# Shaping a nanobody against a bacterial thiamine-binding domain protein

The binder covers a largely helical face of its target, a bacterial thiamine-binding protein domain-containing protein. This surface mixes small and nonpolar side chains with charged ones and includes a short loop. The binder is a nanobody, whose variable loops are called CDR1, CDR2 and CDR3.

Target sequence: MSVIAELSIFPMDKGVSMSPYVARVVTVIKQSGLAYDFGPMGTTVEGDWDEVMQTVSACYKELEKDCDRIYLTLKVDSRKGRTNGLKGKTDSVAAKLEK

Starting nanobody: EVQLVESGGGLVQAGGSLRLSCAASGFNISKSTMYWYRQAPGKEREWVAAILDKGDTEYADSVKGRFTISRDNSKNTVYLQMNSLKPEDTAVYYCNVLLFPRPPRFADYWGQGTQVTVSS

A model of the two together, with the target as the first chain:
């Protein structure tokens, strides 16, 4: 199963200075090795369910280090037989999904 | 194997300075956000400072203006320069990072810590 997830995650306790927190989340997603796309309203990631949910969890854990209140929304589209649904920086997701 | 090794702790008089080091191995610190935490006896571990992959820095309010986080990417080492030390800075200081060493799994990594004691 191929999963595309739209993730939006923010600290709610930090006022107007959001860019360091966005940068930290971006770093986590880049490290995950999943295909991703950063947009103004959120980030999409593609992988199997376990890969995507591990990446989402890592994003939350990163902000939990110094944020007292975190808002996270997640929308998921799961389809059998989809490969390379995102035009992205890696095709490795398709190889992992065929295992 | 990912490892973090802190050093540079010790006993110092109030108003003094120390520089802590965190030597990292098994990953490239320039591609991660690196953290310093501290834990005083009987208290919860608290965040102190962070240095982002692009070099931007963030600090807890209690240490702003006194502490400076930095790194040397060629040595794969993170530093914490601590100036104007106060007795309340007494704690074990830890280096920390979150990584995906074996995707899809991630983990938090902690060093063993280095003791800082500030006497009045």
């Amino acid at each position: 199963m191929s999963v595309i997830a739209e993730l939006s995650i923010f600290p709610m306790d930090k006022g107007v200075s959001m860019s360091p927190y966005v940068a930290r989340v971006v770093t986590v997603i880049k490290q995950s090795g999943l295909a991703y796309d950063f947009g103004p309203m959120g980030t999409t990631v593609e992988g199997d369910w376990d890969e995507v949910m591990q990446t989402v969890s890592a994003c939350y854990k990163e902000l939990e280090k110094d944020c007292d209140r975190i808002y996270l929304t997640l929308k998921v589209d799961s389809r059998k037989g989809r490969t390379n649904g995102l035009k992205g920086k890696t095709d490795s997701v398709a190889a992992k999904l065929e295992k | 194997e990912v490892q973090l090794v802190e050093s540079g702790g010790g006993l110092v008089q109030a108003g003094g300075s120390l520089r802590l080091s965190c030597a990292a191995s098994g990953f490239n610190i320039s591609k991660s956000t690196m953290y310093w935490y501290r834990q005083a006896p009987g208290k919860e571990r608290e965040w102190v400072a962070a240095i982002l992959d692009k070099g931007d820095t963030e600090y807890a309010d209690s240490v702003k203006g006194r502490f400076t986080i930095s790194r040397d990417n060629s040595k794969n080492t993170v530093y914490l320069q601590m100036n104007s030390l106060k007795p309340e800075d007494t704690a074990v200081y830890y280096c920390n990072v979150l990584l995906f060493p074996r995707p899809p799994r991630f983990a938090d990594y902690w060093g063993q810590g280095t003791q800082v004691t500030v006497s009045s």

All structures and binding outcomes here come from computation, not measurement. Numbering runs sequentially along each chain and follows no antibody scheme. Every change is made in the nanobody, and each design is built on and compared with the reference, the best design up to that point.

## Y to Q at position 35, F to I at position 106

What happens when CDR1 and CDR3 each give up an aromatic ring?

Predicted affinity decreases sharply, and the design cannot be placed reliably on the target. In the reference, Y35 hydrogen-bonds to target R24 and E62 and lies against both and K65, while F106 covers target Q54, S57, A58 and K61. The smaller replacements probably cannot span these surfaces, though either could be responsible.

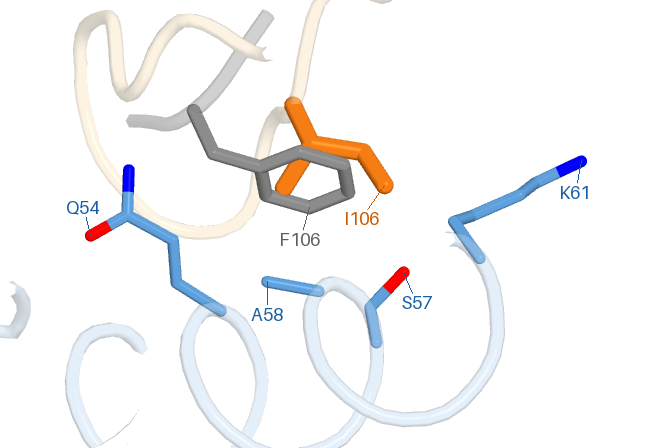
F to I at position 106 beside target Q54, S57, A58 and K61, with the old side chain gray, the new one orange and target residues blue. Only one of the repeated predictions is pictured each time, with dashes for its possible hydrogen bonds; some don't hold up in repeat predictions, and the text doesn't count them.

## K to T at position 31, E to L at position 58

What follows from removing a charge from both CDR1 and CDR2?

The pair is predicted to improve binding and becomes the reference. Binder K31 only grazes target T27 and Q31, whereas T31 makes a backbone hydrogen bond to Q31. Binder L58 rests on target P20 as the glutamate does, and a nonpolar side chain plausibly suits that ring better. The two contributions cannot be separated.

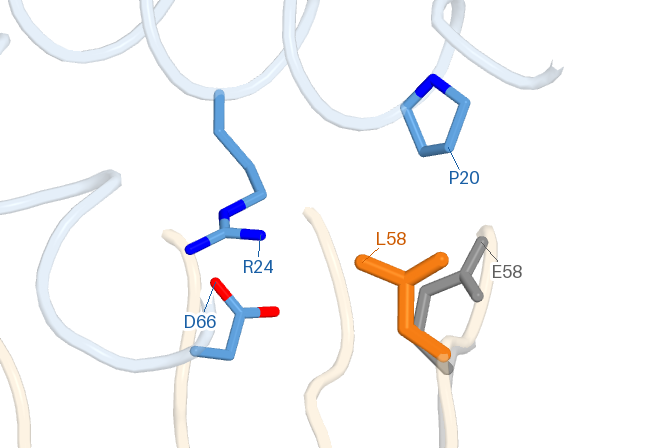
E to L at position 58, with target P20, R24 and D66.

## P to R at position 103

How does a long, positive side chain fare in place of this CDR3 proline?

Predicted affinity increases, and the arginine is carried forward. The proline hardly reaches target S32. Arginine hydrogen-bonds to that residue's backbone and lies against S32 and G33, so its reach probably lets it engage the spot where the target's helix gives way to a loop.

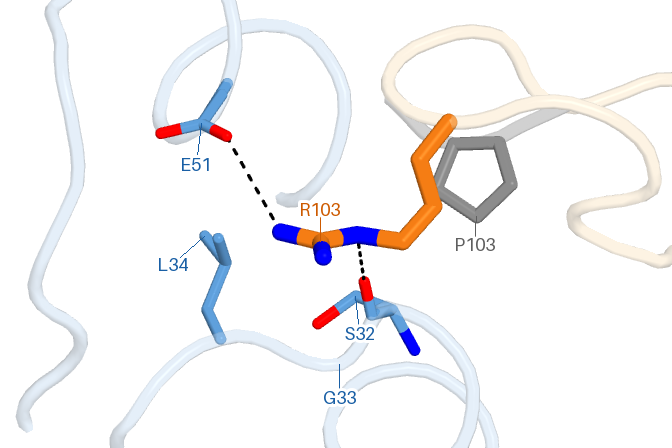
P to R at position 103, with target S32, G33, L34 and E51.

## L to Y at position 52, L to V at position 98, R to T at position 105

What is the effect of enlarging one CDR2 residue while shortening two in CDR3?

The combination is predicted to be severely damaging, with no dependable binding mode. In the reference, L52 sits against target P20 and R24, L98 meets target A58, and R105 only brushes target Q54. Altered fit at either leucine is a plausible cause, but neither is isolated.

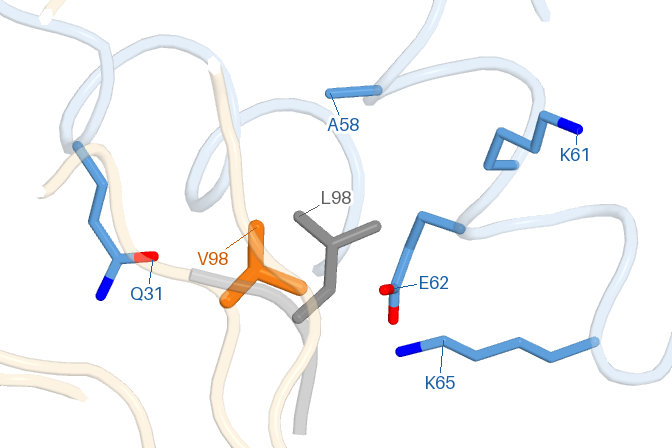
L to V at position 98, with target Q31, A58, K61, E62 and K65.

## L to S at position 98

What does a small, polar residue do at this CDR3 position?

It is predicted to impair binding greatly. Serine gains a hydrogen bond to target K65 but gives up the leucine's contact with A58. Elsewhere, binder F100 loses target V28, and binder F106 loses target Q54 and S57. This suggests that leucine helps seat both rings, a role the new bond cannot replace.

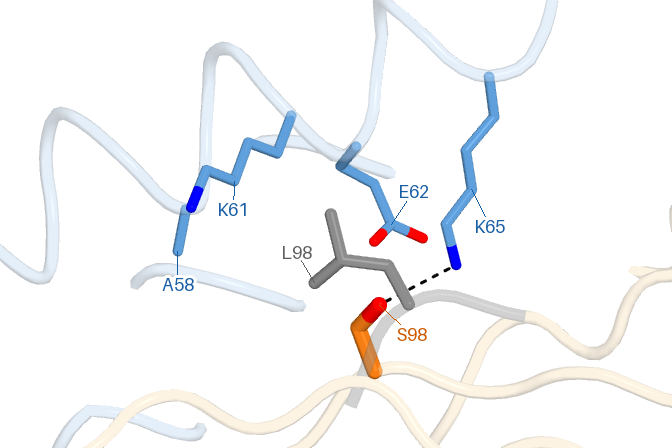
L to S at position 98, with target A58, K61, E62 and K65.

## R to H at position 103

How does histidine compare with arginine in CDR3?

The change is predicted to be deleterious, so arginine stays. Histidine touches and hydrogen-bonds to target E51, but loses the contacts with target S32 and G33, including the backbone bond. A shorter, stiffer and mostly uncharged side chain appears less suited to this site.

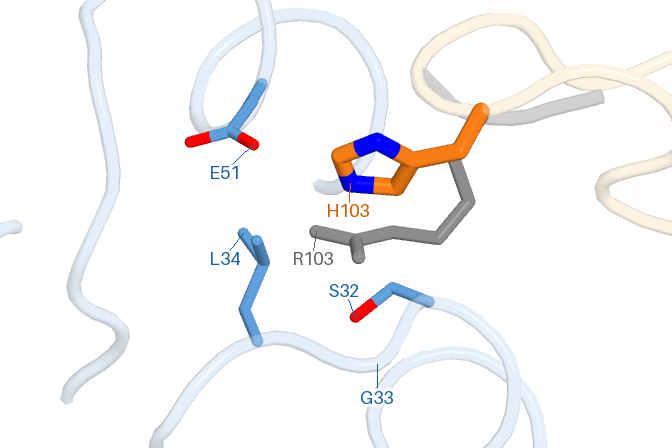
R to H at position 103, with target S32, G33, L34 and E51.

## T to L at position 33, L to G at position 98

What happens when CDR1 gains a leucine and CDR3 loses one?

Predicted affinity decreases steeply, and the arrangement of the complex becomes uncertain. Binder T33 normally lies against target R24, and L98 against target A58. Glycine removes the latter side chain altogether, which could suffice given the serine result, so the effect of L33 remains unknown.

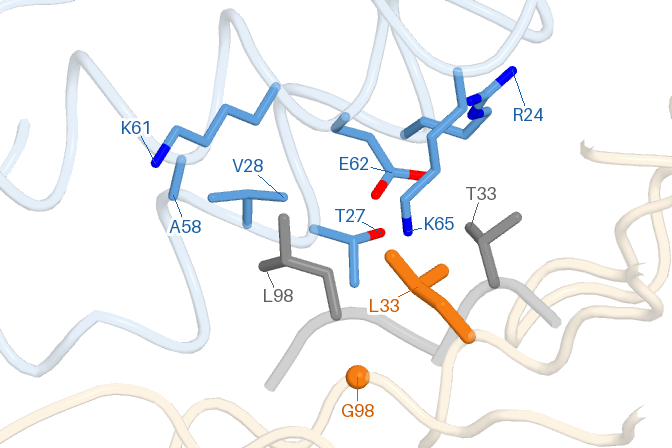
T to L at position 33 and L to G at position 98, with target R24, T27, A58 and K61.

## N to T at position 28, D to T at position 53, P to A at position 104

What comes of one change in each CDR?

Together they are predicted to be beneficial, and all three enter the reference. Binder position 28 has no lasting target contact before or after. At position 53, a hydrogen bond to target T27 gives way to simple packing.

Binder P104 touches target E51 and Q54, while A104 touches L34 and E51 and forms a backbone-to-backbone hydrogen bond with target S32. Binder R103 shifts from S32 to bond with the backbone of target G33 and rest on L34. Alanine has the backbone NH that proline lacks, an appealing explanation, though it is not tested alone.

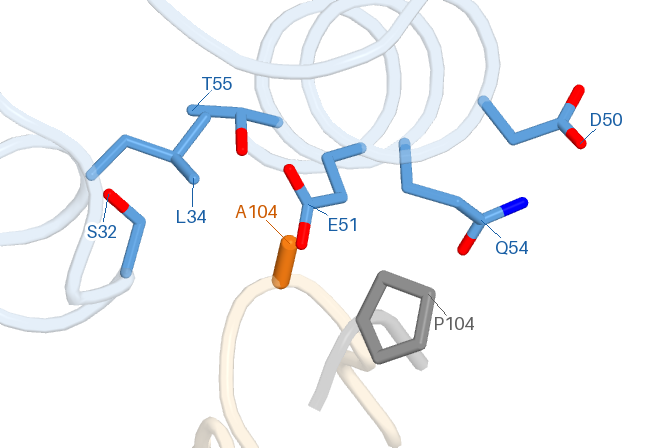
P to A at position 104, with target S32, L34, E51 and Q54.

## F to L at position 100

What if this CDR3 residue stays nonpolar but loses its ring?

A large decrease in affinity is predicted, and no convincing complex emerges. Binder F100 contacts target V28, Q31, S32 and A58, bridging two helical stretches. Leucine probably lacks the shape to fill that space.

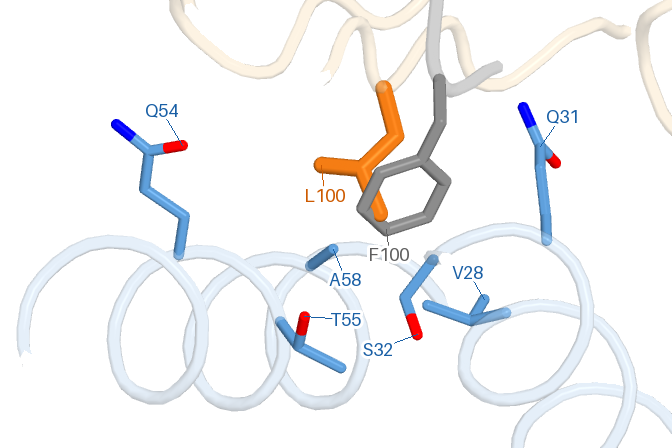
F to L at position 100, with target V28, Q31, S32 and A58.

## L to Y at position 98, R to K at position 105, F to Y at position 106

How does CDR3 respond to two tyrosines and a lysine?

The trio is predicted to be highly deleterious, leaving the binder's position unresolved. Binder R105 scarcely meets target Q54, so suspicion falls more on L98 and F106, which both adjoin target A58. Extra bulk and hydroxyl groups may fit poorly there.

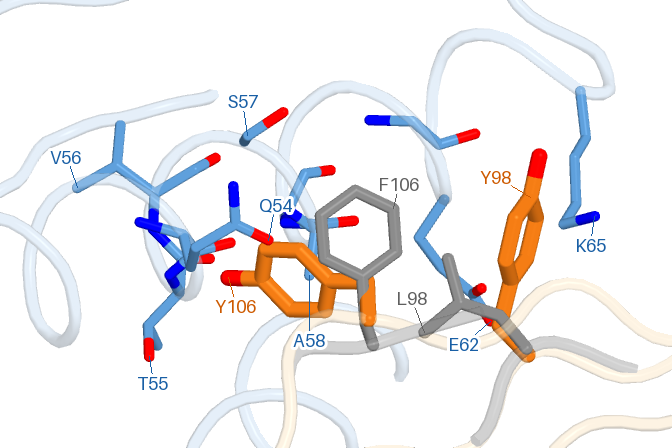
L to Y at position 98 and F to Y at position 106, laid onto the reference's pose, with target Q54, S57, A58 and K61.

## R to Y at position 103

What does a large aromatic residue do in place of this CDR3 arginine?

Tyrosine is predicted to impair binding severely and yields no trustworthy pose. In the current reference, R103 bonds to the backbone of target G33, rests on L34 and forms a salt bridge with E51. As with histidine, a rigid ring seems a poor substitute for a flexible, positive chain.

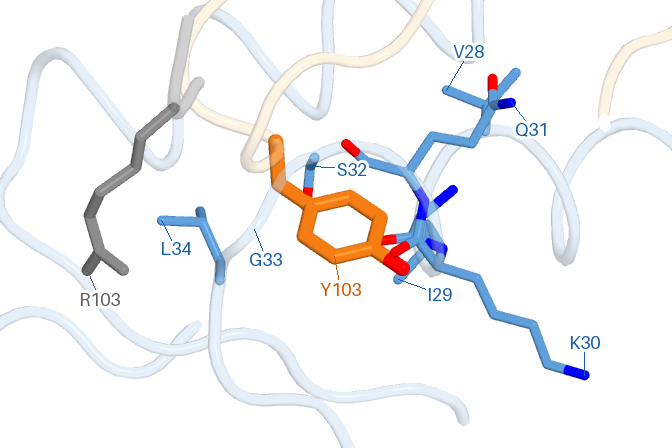
R to Y at position 103, laid onto the reference's pose, with target Q31, S32, G33 and L34.

## S to A at position 32

What is the effect of removing a hydroxyl group from CDR1?

The change is predicted to be neutral, and the reference keeps its serine. Binder S32 hydrogen-bonds to target Q31, while alanine only skims T27 and Q31. The bond apparently adds little, perhaps because water can satisfy the same groups.

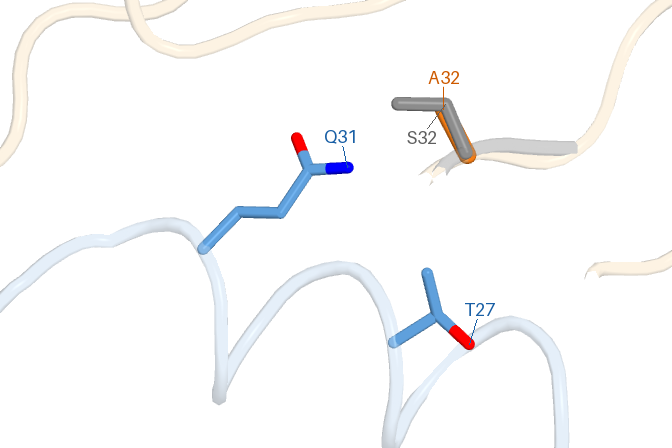
S to A at binder position 32, with target T27 and Q31.

## S to A at position 32, L to A at position 98, F to Y at position 100

What happens when that CDR1 alanine is joined by two CDR3 changes?

Predicted affinity decreases drastically, with no reliable placement of the binder. Losing binder S32's bond to target Q31 is tolerated alone, which points to CDR3. Alanine shortens the side chain facing target A58, and tyrosine adds a hydroxyl to the ring beside target V28. Either or both may be at fault.

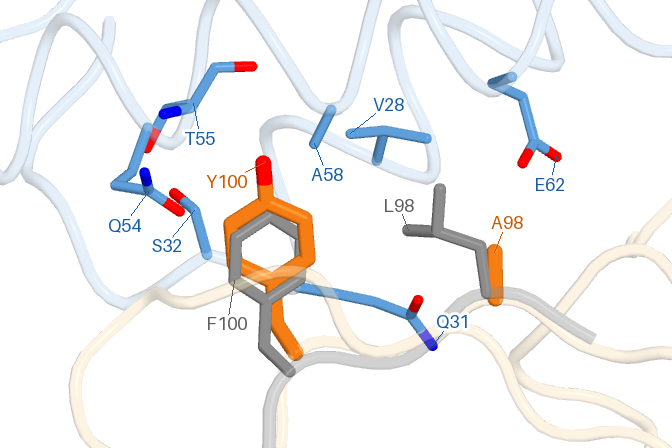
F to Y at position 100 and L to A at position 98, laid onto the reference's pose, with target V28, Q31, S32 and A58.

## L to F at position 98, F to L at position 106

What if a leucine and a phenylalanine trade places in CDR3?

The swap is predicted to be very damaging, and the pose is left in doubt. Both original residues touch target A58, with F106 also covering Q54, S57 and K61. Composition is unchanged, so where each shape sits seems to matter more than overall hydrophobicity.

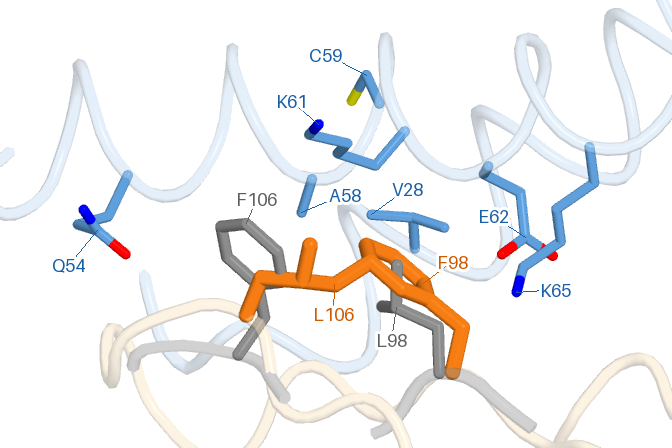
L to F at position 98 and F to L at position 106, laid onto the reference's pose, with target Q54, A58, K61 and E62.

## R to K at position 103

How does a different positive residue fare at this CDR3 position?

Lysine is predicted to be tolerated, with no clear gain, so arginine remains. It lies against target G33 and L34 but lacks arginine's backbone hydrogen bond and salt bridge to target E51. Those bonds therefore look dispensable, while length, flexibility and perhaps charge may explain why both residues outperform histidine and tyrosine.

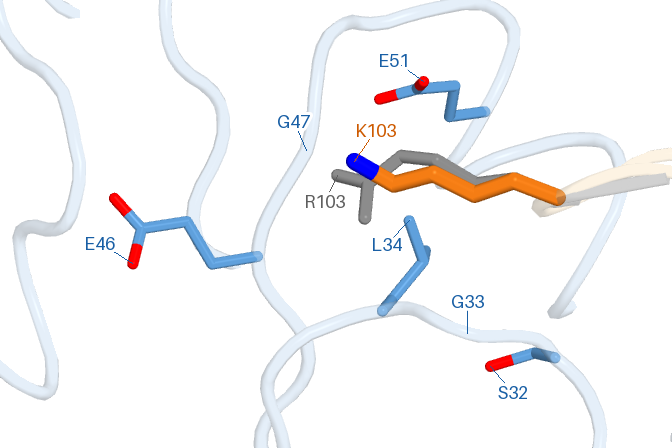
R to K at position 103, with target S32, G33, L34 and E51.

## F to W at position 100

What does a larger ring system do at this CDR3 position?

Tryptophan is predicted to be strongly deleterious, and no credible binding mode appears. It may be too bulky for the space binder F100 occupies among target V28, Q31, S32 and A58. Together with the leucine result, this suggests a narrow preference in size and shape.

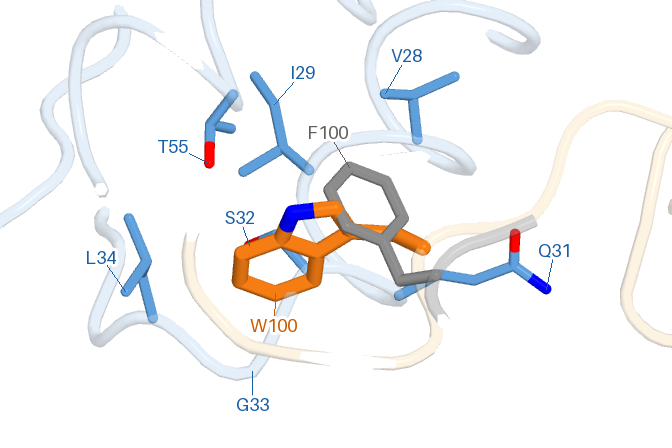
F to W at position 100, laid onto the reference's pose, with target V28, Q31, S32 and T55.

## A to P at position 104, F to L at position 106

What follows when CDR3 regains a proline and loses an aromatic ring?

Predicted affinity decreases greatly, and the complex is poorly defined. Proline cannot donate a backbone hydrogen bond to target S32, and leucine offers less surface to the target helix around S57 and A58. Earlier references accommodate P104, so L106 is the likelier main cause, though it is not isolated.

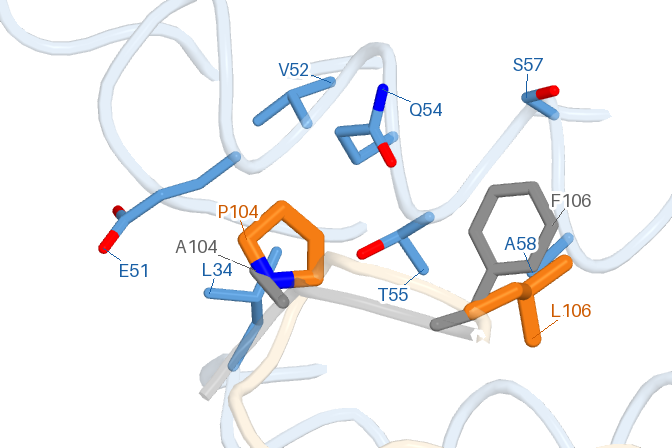
F to L at position 106 and A to P at position 104, laid onto the reference's pose, with target L34, E51, Q54 and A58.

## L to I at position 98, A to S at position 104

What is the effect of two conservative changes in CDR3?

They are predicted to impair binding heavily. Isoleucine meets target K61, E62 and K65 instead of A58, perhaps because it branches closer to the backbone. Serine keeps contact with target E51 but loses L34 and the backbone bond to S32. Either shift could account for the result.

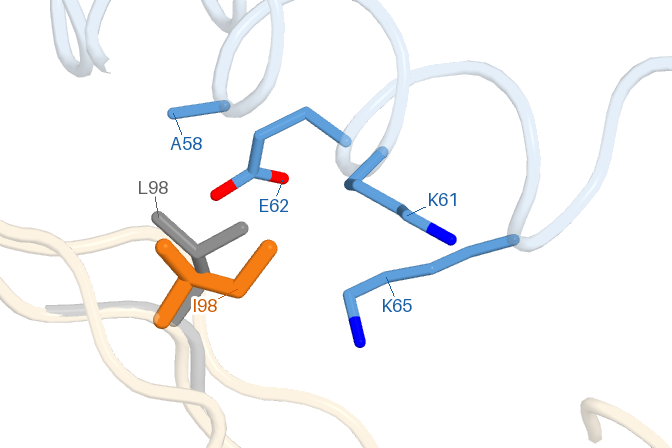
L to I at position 98, with target A58, K61, E62 and K65.

## Y to L at position 35, L to F at position 98

What happens when CDR1 loses a ring and CDR3 gains one?

The pair is predicted to be severely damaging, and the binder has no assured position. Leucine cannot reproduce Y35's hydrogen bonds to target R24 and E62, and phenylalanine may crowd target A58. Their separate effects are unknown.

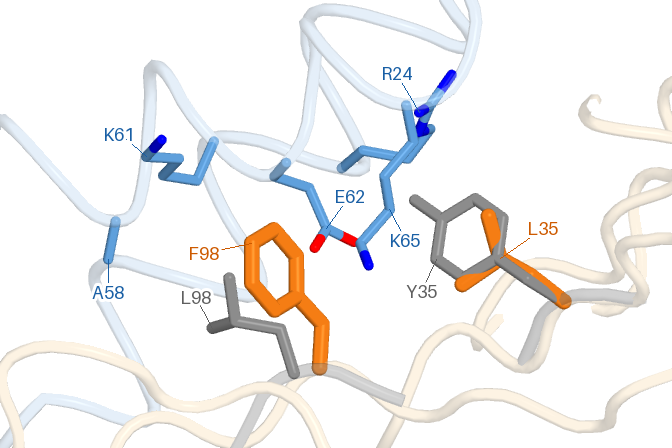
L to F at position 98 and Y to L at position 35, laid onto the reference's pose, with target R24, A58, E62 and K65.

## The best design and what the target favors

The best design carries T28, T31, T53, L58, R103 and A104. It is predicted to bind far better than the starting nanobody, with a confidently modelled interface.

Final nanobody: EVQLVESGGGLVQAGGSLRLSCAASGFTISTSTMYWYRQAPGKEREWVAAILTKGDTLYADSVKGRFTISRDNSKNTVYLQMNSLKPEDTAVYYCNVLLFPRRARFADYWGQGTQVTVSS

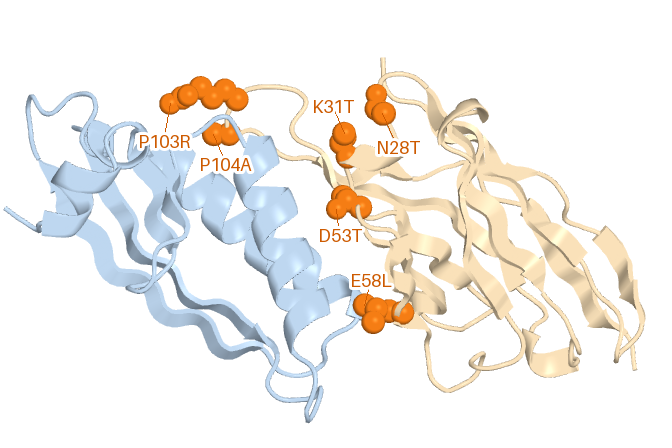
The whole final complex, with the target pale blue, the binder pale orange and side chains that differ from the start as orange spheres.

The predictions favor a closely fitted CDR3 core of L98, F100 and F106 around target A58. Single changes support leucine over serine at position 98, and phenylalanine over leucine or tryptophan at position 100. Every design that alters binder F106 or Y35, the partner of target R24 and E62, also fares far worse, although always alongside other changes.

Target K65 is met by binder Y37, N96 and D108, and target D66 by W47, but these positions go untested. Near target P20, the favored design places leucines at positions 52 and 58.

At the target's G33 and L34 loop, the predictions favor a long, flexible, positive residue, R or K, at binder position 103. Beside it, the best design has alanine at position 104, whose backbone bonds to target S32. The changes to avoid are histidine or tyrosine at position 103, reshaping the nonpolar core, and trading its packing for an extra hydrogen bond.